Designing a minibinder for a pyridoxamine 5'-phosphate oxidase family protein

The target is a pyridoxamine 5'-phosphate oxidase family protein from Bacteroidota.

Target sequence: MGTVKDLYLEEGIEKMKDLAEDVRICMFCTSSDSLPFTTRPMATSKVDDDGTIWFLSSKDSEKNFEIMENANVQLIYSKPGDSKFMSVYGIASIQTSQAKIDELWNPLAKAWFTEGNEDPNISVIRFIPQTAQYWDTAHGKVISLISIAASALTGKSHDDGIEGHIKL

Starting minibinder: SARERELLEAMRERKEEFERYLKKFRDRFADNEEIQSSFRDLLRALDDDDAERARRAKSRFLDALYLKAAQ

In silico complex, binder last:
């Protein structure tokens, strides 16, 4: 039997992944150190088994520049019809690897990237979740706060030096 | 051409955005000549209504910016 912490983390990641994949479209919030902070809808391209969430994004977009300046991102998933909501805090970074672009590419993305998967304006956002809170009460279940932060608490966000590690 | 004008208009809408972001990154990239020169070339090309030069300068700017940001 694994530790309670280990089982909690696996269950938390699995739940977050299920909600993110089910809802798919989130409000992607940047510049959390400014008011009003900046947000826009984003389609979730993929959620890995380790909880990493991936997006496609334009290299010249405001959100990409904002991430380079401040990597702290909040994702808000909302599907009111199913009574499903989730808010995920994490750290974002940007990649331009063609291999990752090809992995994440889907035909619907051609609406934004007209030259296909080799469009020179494509970038990839890698989002590493730290904490999440969710509500899923469609079947009478009350789902309390679940914190992926059980492992993130050892990192102590301020002591982690996130501002000091932004190499963007 | 109509396509060329469309491209130039889209780039102009983003010109003020690019100026704002370059100013924000000024201390981090002030010594990066390729970032600085490519941005200046983009602004000049937009002022000159030269769509092909603007496209090339934008590509150079983004390439240089992402190369530096990856370090």
């Amino acid at each position: 039997m694994g530790t309670v912490k280990d089982l909690y983390l696996e269950e938390g990641i699995e739940k977050m992944k299920d909600l993110a994949e089910d809802v798919r479209i989130c409000m992607f919030c940047t510049s959390s150190d400014s008011l009003p902070f900046t947000t826009r809808p984003m389609a979730t391209s993929k959620v890995d088994d380790d909880g990493t969430i991936w997006f496609l994004s334009s290299k010249d977009s405001e959100k990409n520049f904002e991430i380079m300046e401040n990597a702290n991102v909040q994702l808000i998933y909302s599907k009111p019809g199913d009574s499903k909501f989730m808010s995920v805090y994490g750290i974002a970074s940007i990649q331009t690897s063609q291999a990752k672009i090809d992995e994440l590419w889907n035909p619907l993305a051609k609406a934004w990237f007209t030259e296909g998967n080799e469009d020179p304006n494509i970038s990839v956002i890698r989002f590493i979740p730290q904490t999440a809170q969710y509500w899923d009460t469609a079947h009478g279940k009350v789902i309390s706060l679940i914190s992926i932060a059980a492992s993130a608490l050892t990192g102590k966000s301020h002591d982690d030096g996130i501002e000091g590690h932004i190499k963007l | 051409s109509a396509r060329e004008r469309e491209l130039l208009e889209a780039m102009r809408e983003r010109k003020e955005e690019f100026e704002r972001y370059l100013k924000k990154f000024r201390d981090r990239f002030a010594d990066n000549e390729e970032i600085q020169s490519s941005f200046r070339d983009l602004l000049r090309a937009l002022d000159d209504d030269d769509a092909e030069r603007a496209r090339r300068a934008k590509s150079r700017f983004l390439d240089a910016l992402y190369l530096k940001a990856a370090q």

All structures and binding outcomes here are computational predictions, and none was measured in the lab.

Variant 1. The substitution p.Ala69Val, in the binder's third helix, was predicted to weaken binding. The starting design had no reliable position on the target, and the bulkier, branched valine did not give it one, so there were no contacts to explain the decline. The starting sequence remained the working design.

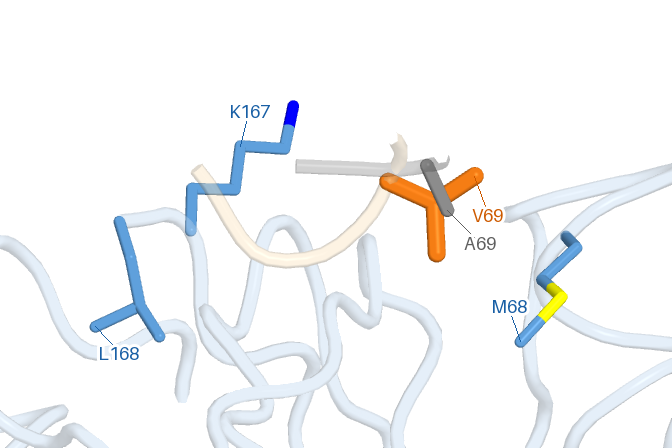
Close-up of p.Ala69Val with target Met68, Lys167 and Leu168, showing the old side chain in gray, the new one in orange and target residues in blue. Here and below, any dashes link polar atoms that lie close in one sampled model; the text follows the consensus of the predictions, so the two can differ.

Variant 2. Together, p.Tyr21Lys/p.Tyr66Leu were predicted to be harmful. They removed aromatic rings from the first and third helices, leaving a positive charge in one place and a smaller hydrophobic group in the other. With the binding mode uncertain before and after, the loss could not be traced to any contact. Neither was kept.

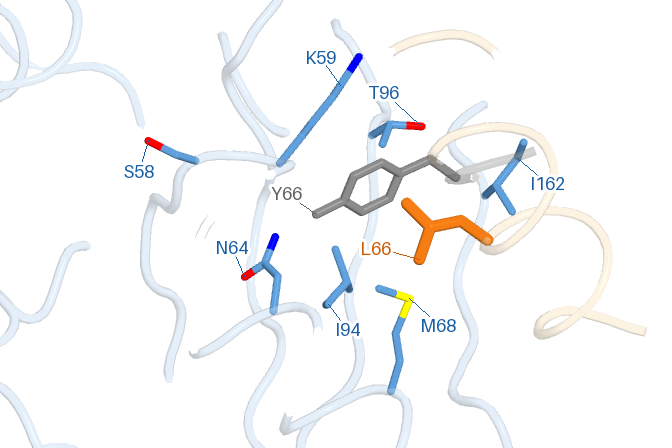
The p.Tyr66Leu site with target Lys59, Asn64, Met68 and Ile94.

Variant 3. With p.Ala69Met, predicted binding weakened. A long, flexible side chain at this third-helix position did not settle the binder on the target any more than valine had. No dependable contacts showed why, and alanine stayed.

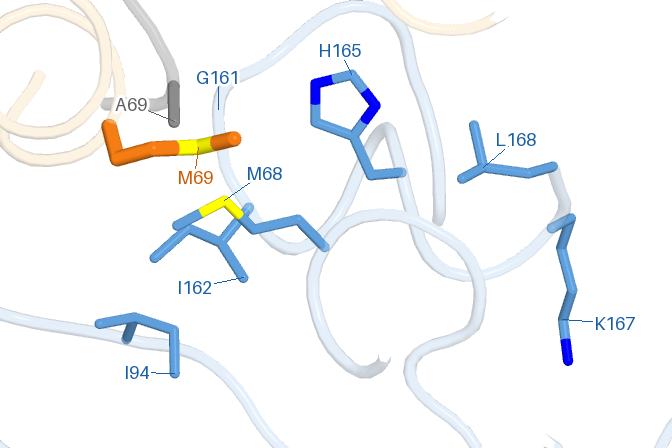
The p.Ala69Met substitution with target Met68, Ile94 and Leu168.

Variant 4. In the first helix, p.Glu17Met was predicted to strengthen binding greatly. The binder now adopted a well-defined pose, with Met17 resting against target Ser61, Glu62 and Phe65. Glutamate in that spot would have put a negative charge beside the target's own Glu62. Methionine probably removed that repulsion while offering a nonpolar surface to the phenylalanine ring. This became the working design.

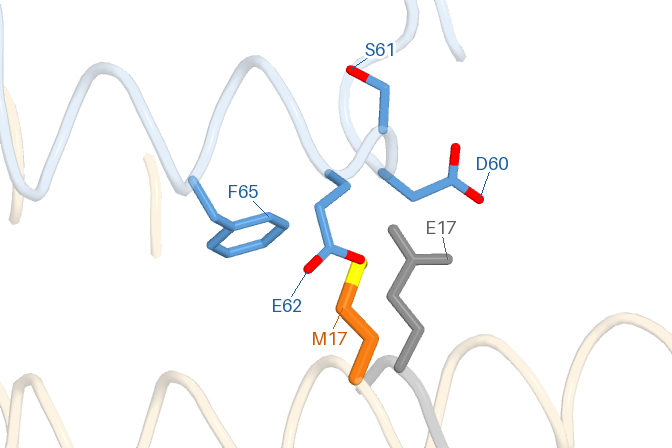
The p.Glu17Met substitution with target Asp60, Ser61, Glu62 and Phe65.

Variant 5. The pair p.Tyr21Leu/p.Leu62Phe was predicted to be very harmful. In the first helix, Leu21 still touched target Phe65, as the tyrosine had. In the third, Phe62 kept the leucine's contact with target Asp60 and also reached Lys59 and Phe65. Touching more residues evidently did not mean fitting better, though the contacts did not reveal which substitution was costly. Both were dropped.

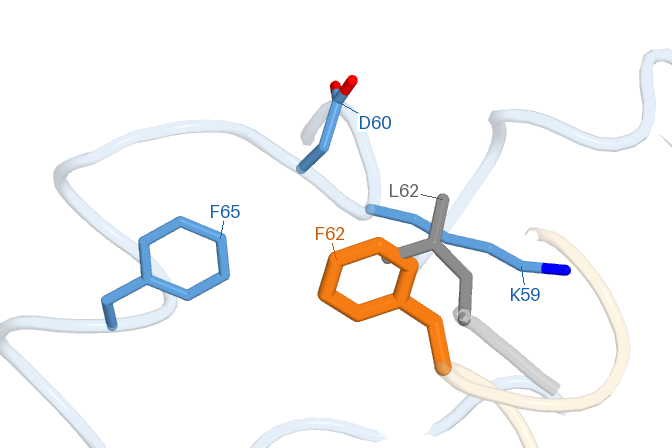
The p.Leu62Phe site with target Lys59, Asp60 and Phe65.

Variant 6. Predicted binding fell sharply with p.Leu62Lys/p.Tyr66Gln, both in the third helix. Binder Leu62 had lain against target Asp60. Binder Tyr66 had packed against target Lys59, Met68, Ile94 and Thr96, while hydrogen bonding to Asn64 and the backbone of Lys59. With two flexible polar side chains in their place, the binder could no longer be positioned with confidence. Lost packing was a plausible cause, but the two effects could not be separated, and the pair was discarded.

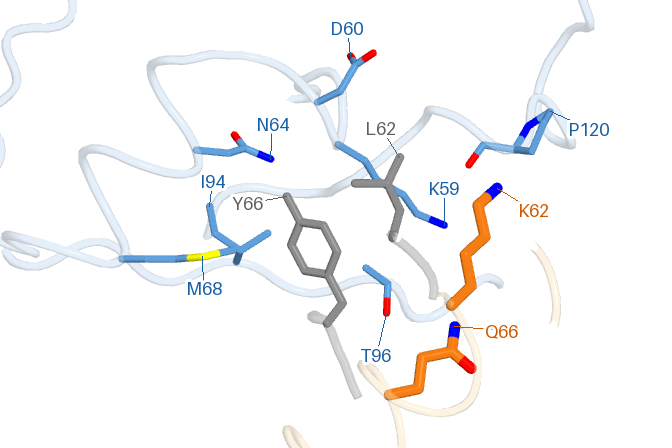
The p.Leu62Lys/p.Tyr66Gln variant laid onto the earlier pose, with target Lys59, Asp60, Asn64, Met68 and Ile94.

Variant 7. On its own, p.Tyr21Arg was predicted to weaken binding severely. Arginine preserved the tyrosine's contact with target Phe65 and added salt bridges to target Glu62, Glu66 and Glu69, so the contacts alone did not account for the result. Exposed salt bridges often contribute little because water competes for the charges, and a broad, rigid ring may have suited Phe65 better. Tyr21 was retained.

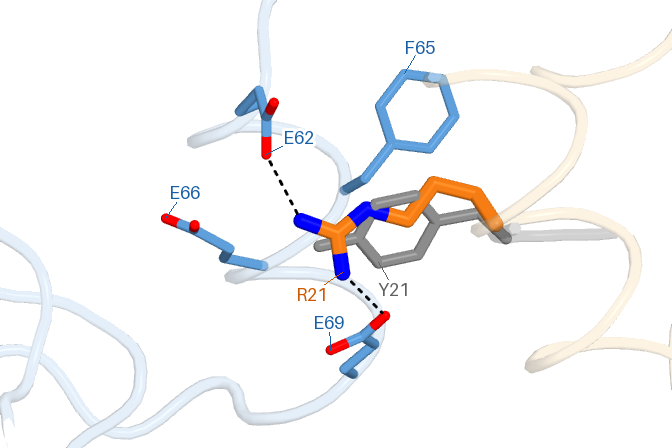
The p.Tyr21Arg substitution with target Glu62, Phe65, Glu66 and Glu69.

Variant 8. The prediction for p.Leu62His was much weaker binding. Where leucine had simply packed against target Asp60, histidine hydrogen bonded to it and leaned on target Lys59. The new bond did not rescue the design. Taken with the variants carrying phenylalanine and lysine here, this suggested that leucine's compact, nonpolar shape mattered, and it stayed.

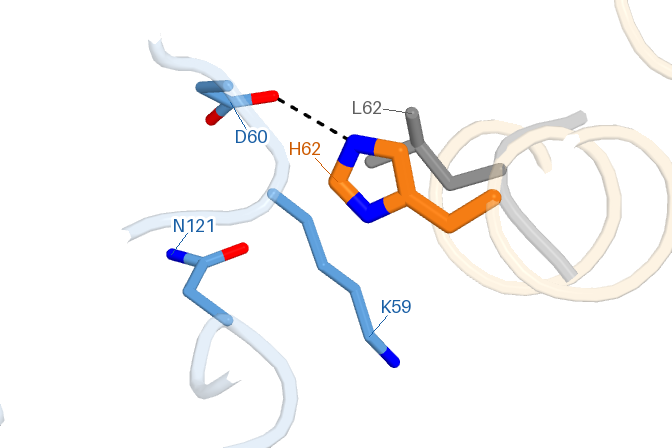
The p.Leu62His substitution with target Lys59, Asp60 and Asn121.

Variant 9. Combining p.Arg14Lys/p.Tyr66Gln was predicted to do major harm. Arg14, in the binder's first helix, had packed against target Asp60 and hydrogen bonded to its backbone. Lysine kept the charge but lacked arginine's flat, multi-donor tip, while glutamine removed the Tyr66 ring from beside target Met68 and Ile94. The pose became uncertain, and either change could have been responsible. The working design was unchanged.

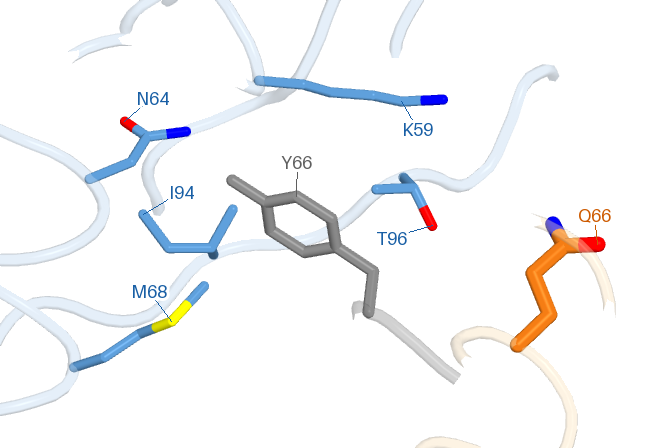
The p.Tyr66Gln site laid onto the earlier pose, with target Lys59, Asn64, Met68 and Ile94.

Variant 10. Two first-helix substitutions, p.Tyr21Val/p.Lys24Glu, were predicted to weaken binding substantially. Tyr21 had covered target Phe65, and Lys24 had packed against target Glu69 and formed a salt bridge with it. No reliable pose survived. Valine's short reach and a reversed charge facing Glu69 were both likely liabilities, although this variant could not distinguish them. Neither was carried forward.

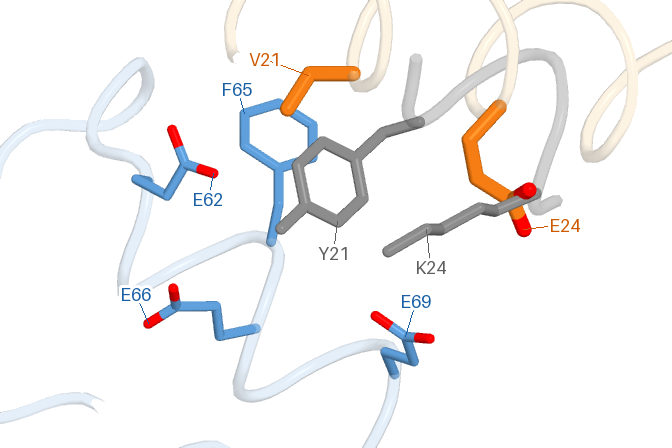
The p.Tyr21Val/p.Lys24Glu variant laid onto the earlier pose, with target Glu62, Phe65, Glu66 and Glu69.

Variant 11. Also in the first helix, p.Phe25His was predicted to be helpful. Phenylalanine had packed against target Met68 and Glu69, whereas histidine hydrogen bonded to Glu69. A polar ring was probably the better neighbor for that carboxylate. Elsewhere, binder Arg14 gained a salt bridge to target Glu62 as binder Arg20 lost one. Binder Arg55 met target Pro120, binder Ser59 hydrogen bonded to target Lys59, and binder Tyr66 stopped packing on that lysine. These shifts may also have contributed. His25 joined Met17 in the working design.

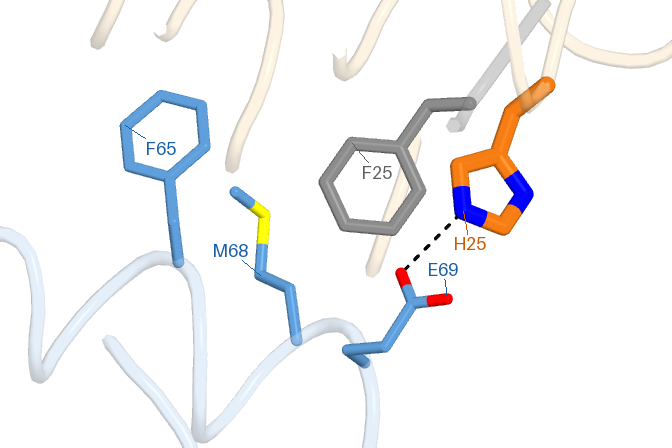
The p.Phe25His substitution with target Phe65, Met68 and Glu69.

Variant 12. A large drop in predicted binding followed p.Met17Ile. Methionine had sat snugly against target Glu62 and Phe65, but isoleucine only grazed them. Both side chains are hydrophobic, so removing the original glutamate's charge was apparently not enough. The position seemed to need the reach of a long, unbranched chain too, and Met17 was kept.

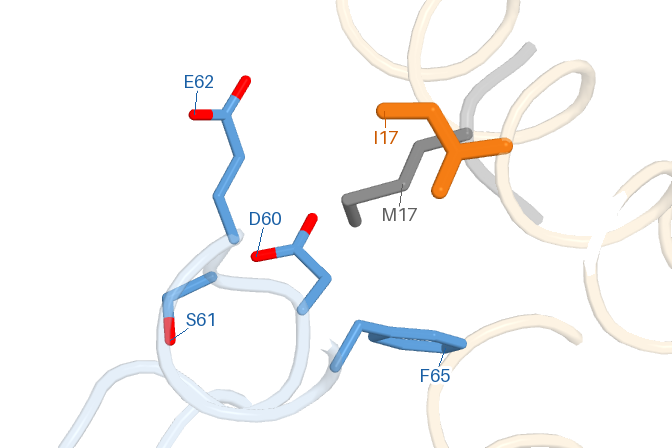
The p.Met17Ile substitution with target Ser61, Glu62 and Phe65.

Variant 13. The double substitution p.Glu16Pro/p.Lys58Gln was predicted to strengthen binding. Position 16, in the first helix, had no consistent contact with the target as either residue. In the third helix, Lys58 had packed against target Asp60 and formed a salt bridge with it, while Gln58 hardly reached it. Meanwhile, binder Arg3 gained a salt bridge to target Glu115, and Tyr66 regained its packing on target Lys59. The local contacts did not explain the gain, particularly as proline usually disturbs helices. A small shift in the binder's seating was possible, but neither substitution could be credited alone. Both entered the working design.

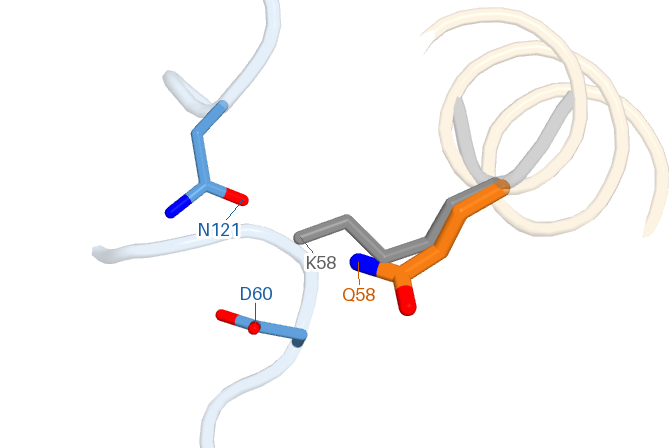
The p.Lys58Gln site with target Asp60 and Asn121.

Variant 14. The pairing p.Arg14Asn/p.Leu65Ser was predicted to be strongly harmful. Arg14 had held target Asp60 through packing and a backbone hydrogen bond, besides its salt bridge to target Glu62. Leu65, in the third helix, had nestled against target Phe65 and Met68. With shorter, neutral polar residues at both sites, the binder lost its defined pose. The cost may have come from the missing charge, the missing hydrophobic contact or both, and the variant was set aside.

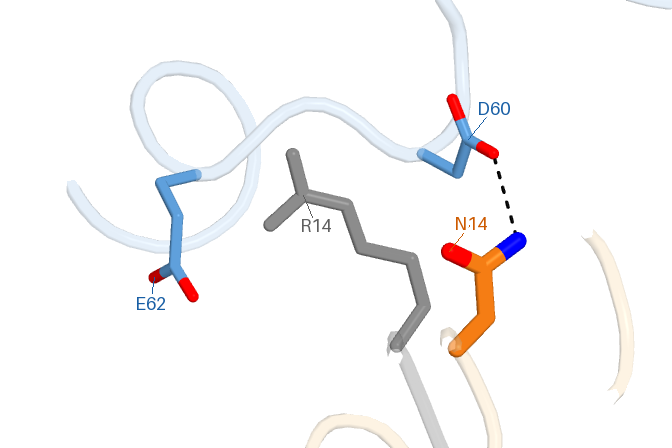
The p.Arg14Asn site with target Asp60 and Glu62.

Variant 15. In the third helix, p.Ser59Trp was predicted to weaken binding. Serine had hydrogen bonded to target Lys59 and the backbone of target Pro120, while tryptophan only packed against Pro120. Binder Arg3 also lost its salt bridge to target Glu115, and binder Arg55 its contact with Pro120. The large ring may have nudged the binder away from this loop, so serine was retained.

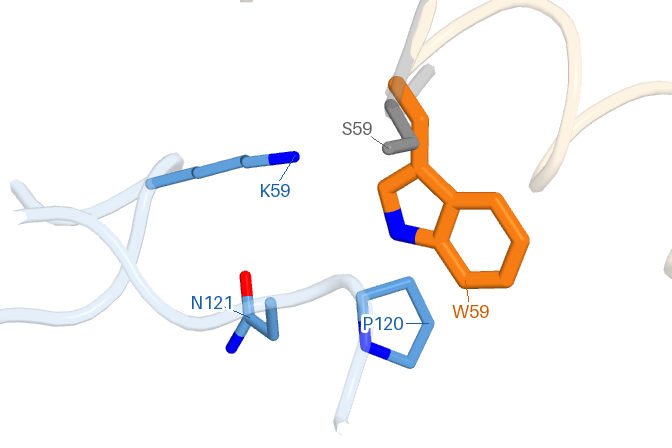
The p.Ser59Trp substitution with target Lys59, Pro120 and Asn121.

Variant 16. The first-helix substitution p.Phe18Leu was predicted to be harmful. Both residues packed against target Phe65, so no lost partner explained the difference. The larger aromatic surface may have fitted that ring better, or helped brace the binder's own helices. Phe18 stayed.

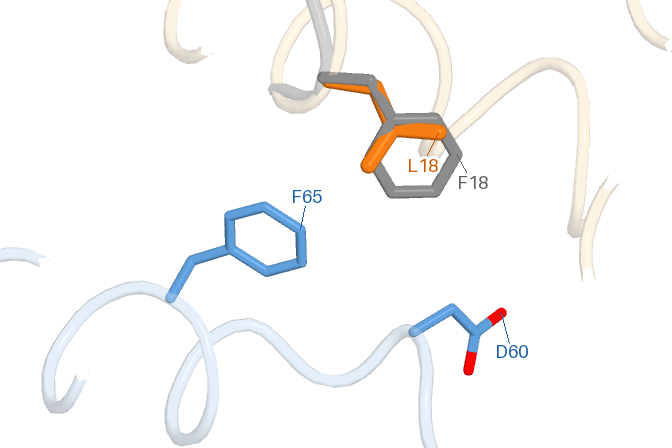
The p.Phe18Leu substitution with target Asp60 and Phe65.

Variant 17. Made alone, p.Tyr66Leu was predicted to weaken binding drastically. Leucine still touched target Met68 and Ile94, but lost the tyrosine's packing and hydrogen bonds with target Lys59 and Asn64. Binder Leu65 also slipped off Met68, although Met17 picked up target Ser61. The site appeared to need both a nonpolar ring and a hydrogen-bonding tip, consistent with the earlier variants carrying glutamine. Tyrosine was kept.

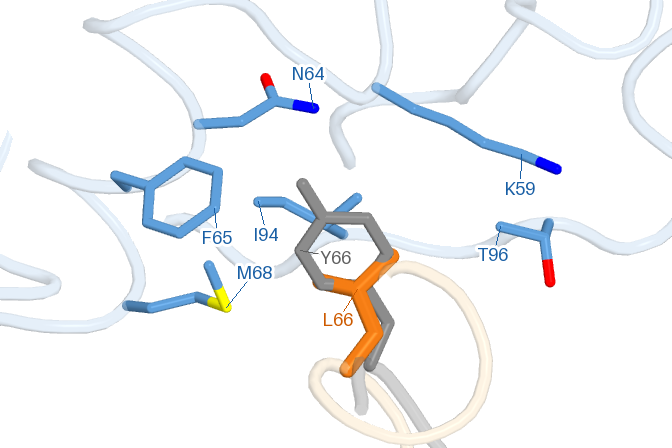
The p.Tyr66Leu substitution with target Lys59, Asn64, Met68 and Ile94.

The best design overall was variant 13, carrying p.Glu16Pro/p.Glu17Met/p.Phe25His/p.Lys58Gln. It had a confidently modelled interface and was predicted to bind far more strongly than the starting design.

Final sequence: SARERELLEAMRERKPMFERYLKKHRDRFADNEEIQSSFRDLLRALDDDDAERARRAQSRFLDALYLKAAQ

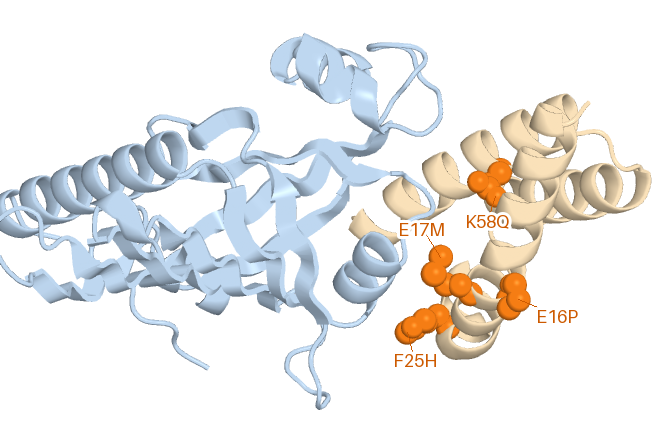
The whole final complex, with the target in pale blue, the binder in pale orange and side chains that differ from the start as orange spheres.

The predictions favored a binder whose first and third helices covered the target's helical Phe65 and Met68 with well-fitted hydrophobic side chains. Binder Met17, Phe18, Tyr21, Leu62 and Leu65 surrounded Phe65, while Tyr21, Leu65, Tyr66 and Ala69 met Met68. Shape counted: the preferences were a long, unbranched, uncharged residue at binder position 17, aromatic rings at 18 and 21, and leucine at 62. At 66, tyrosine combined packing on target Met68 and Ile94 with hydrogen bonds to Asn64 and the Lys59 backbone.

Around that core, the predictions favored specific polar partners. Binder His25 and Lys24 addressed target Glu69, Arg14 engaged Asp60 and Glu62, and a small Ser59 bonded to target Lys59 and Pro120. Binder Arg3 and Arg55 paired with target Glu115, and Asp63 with target Lys59. Support was firmest for positions 17, 18, 21, 25, 59, 62 and 66, each changed alone at the modelled interface.

The changes to avoid, by these predictions, were an acidic or branched residue at binder position 17, bulk at 59, and loss of the rings at 18, 21 or 66. Trading well-fitted packing at 21 or 62 for extra salt bridges or a hydrogen bond was also heavily disfavored.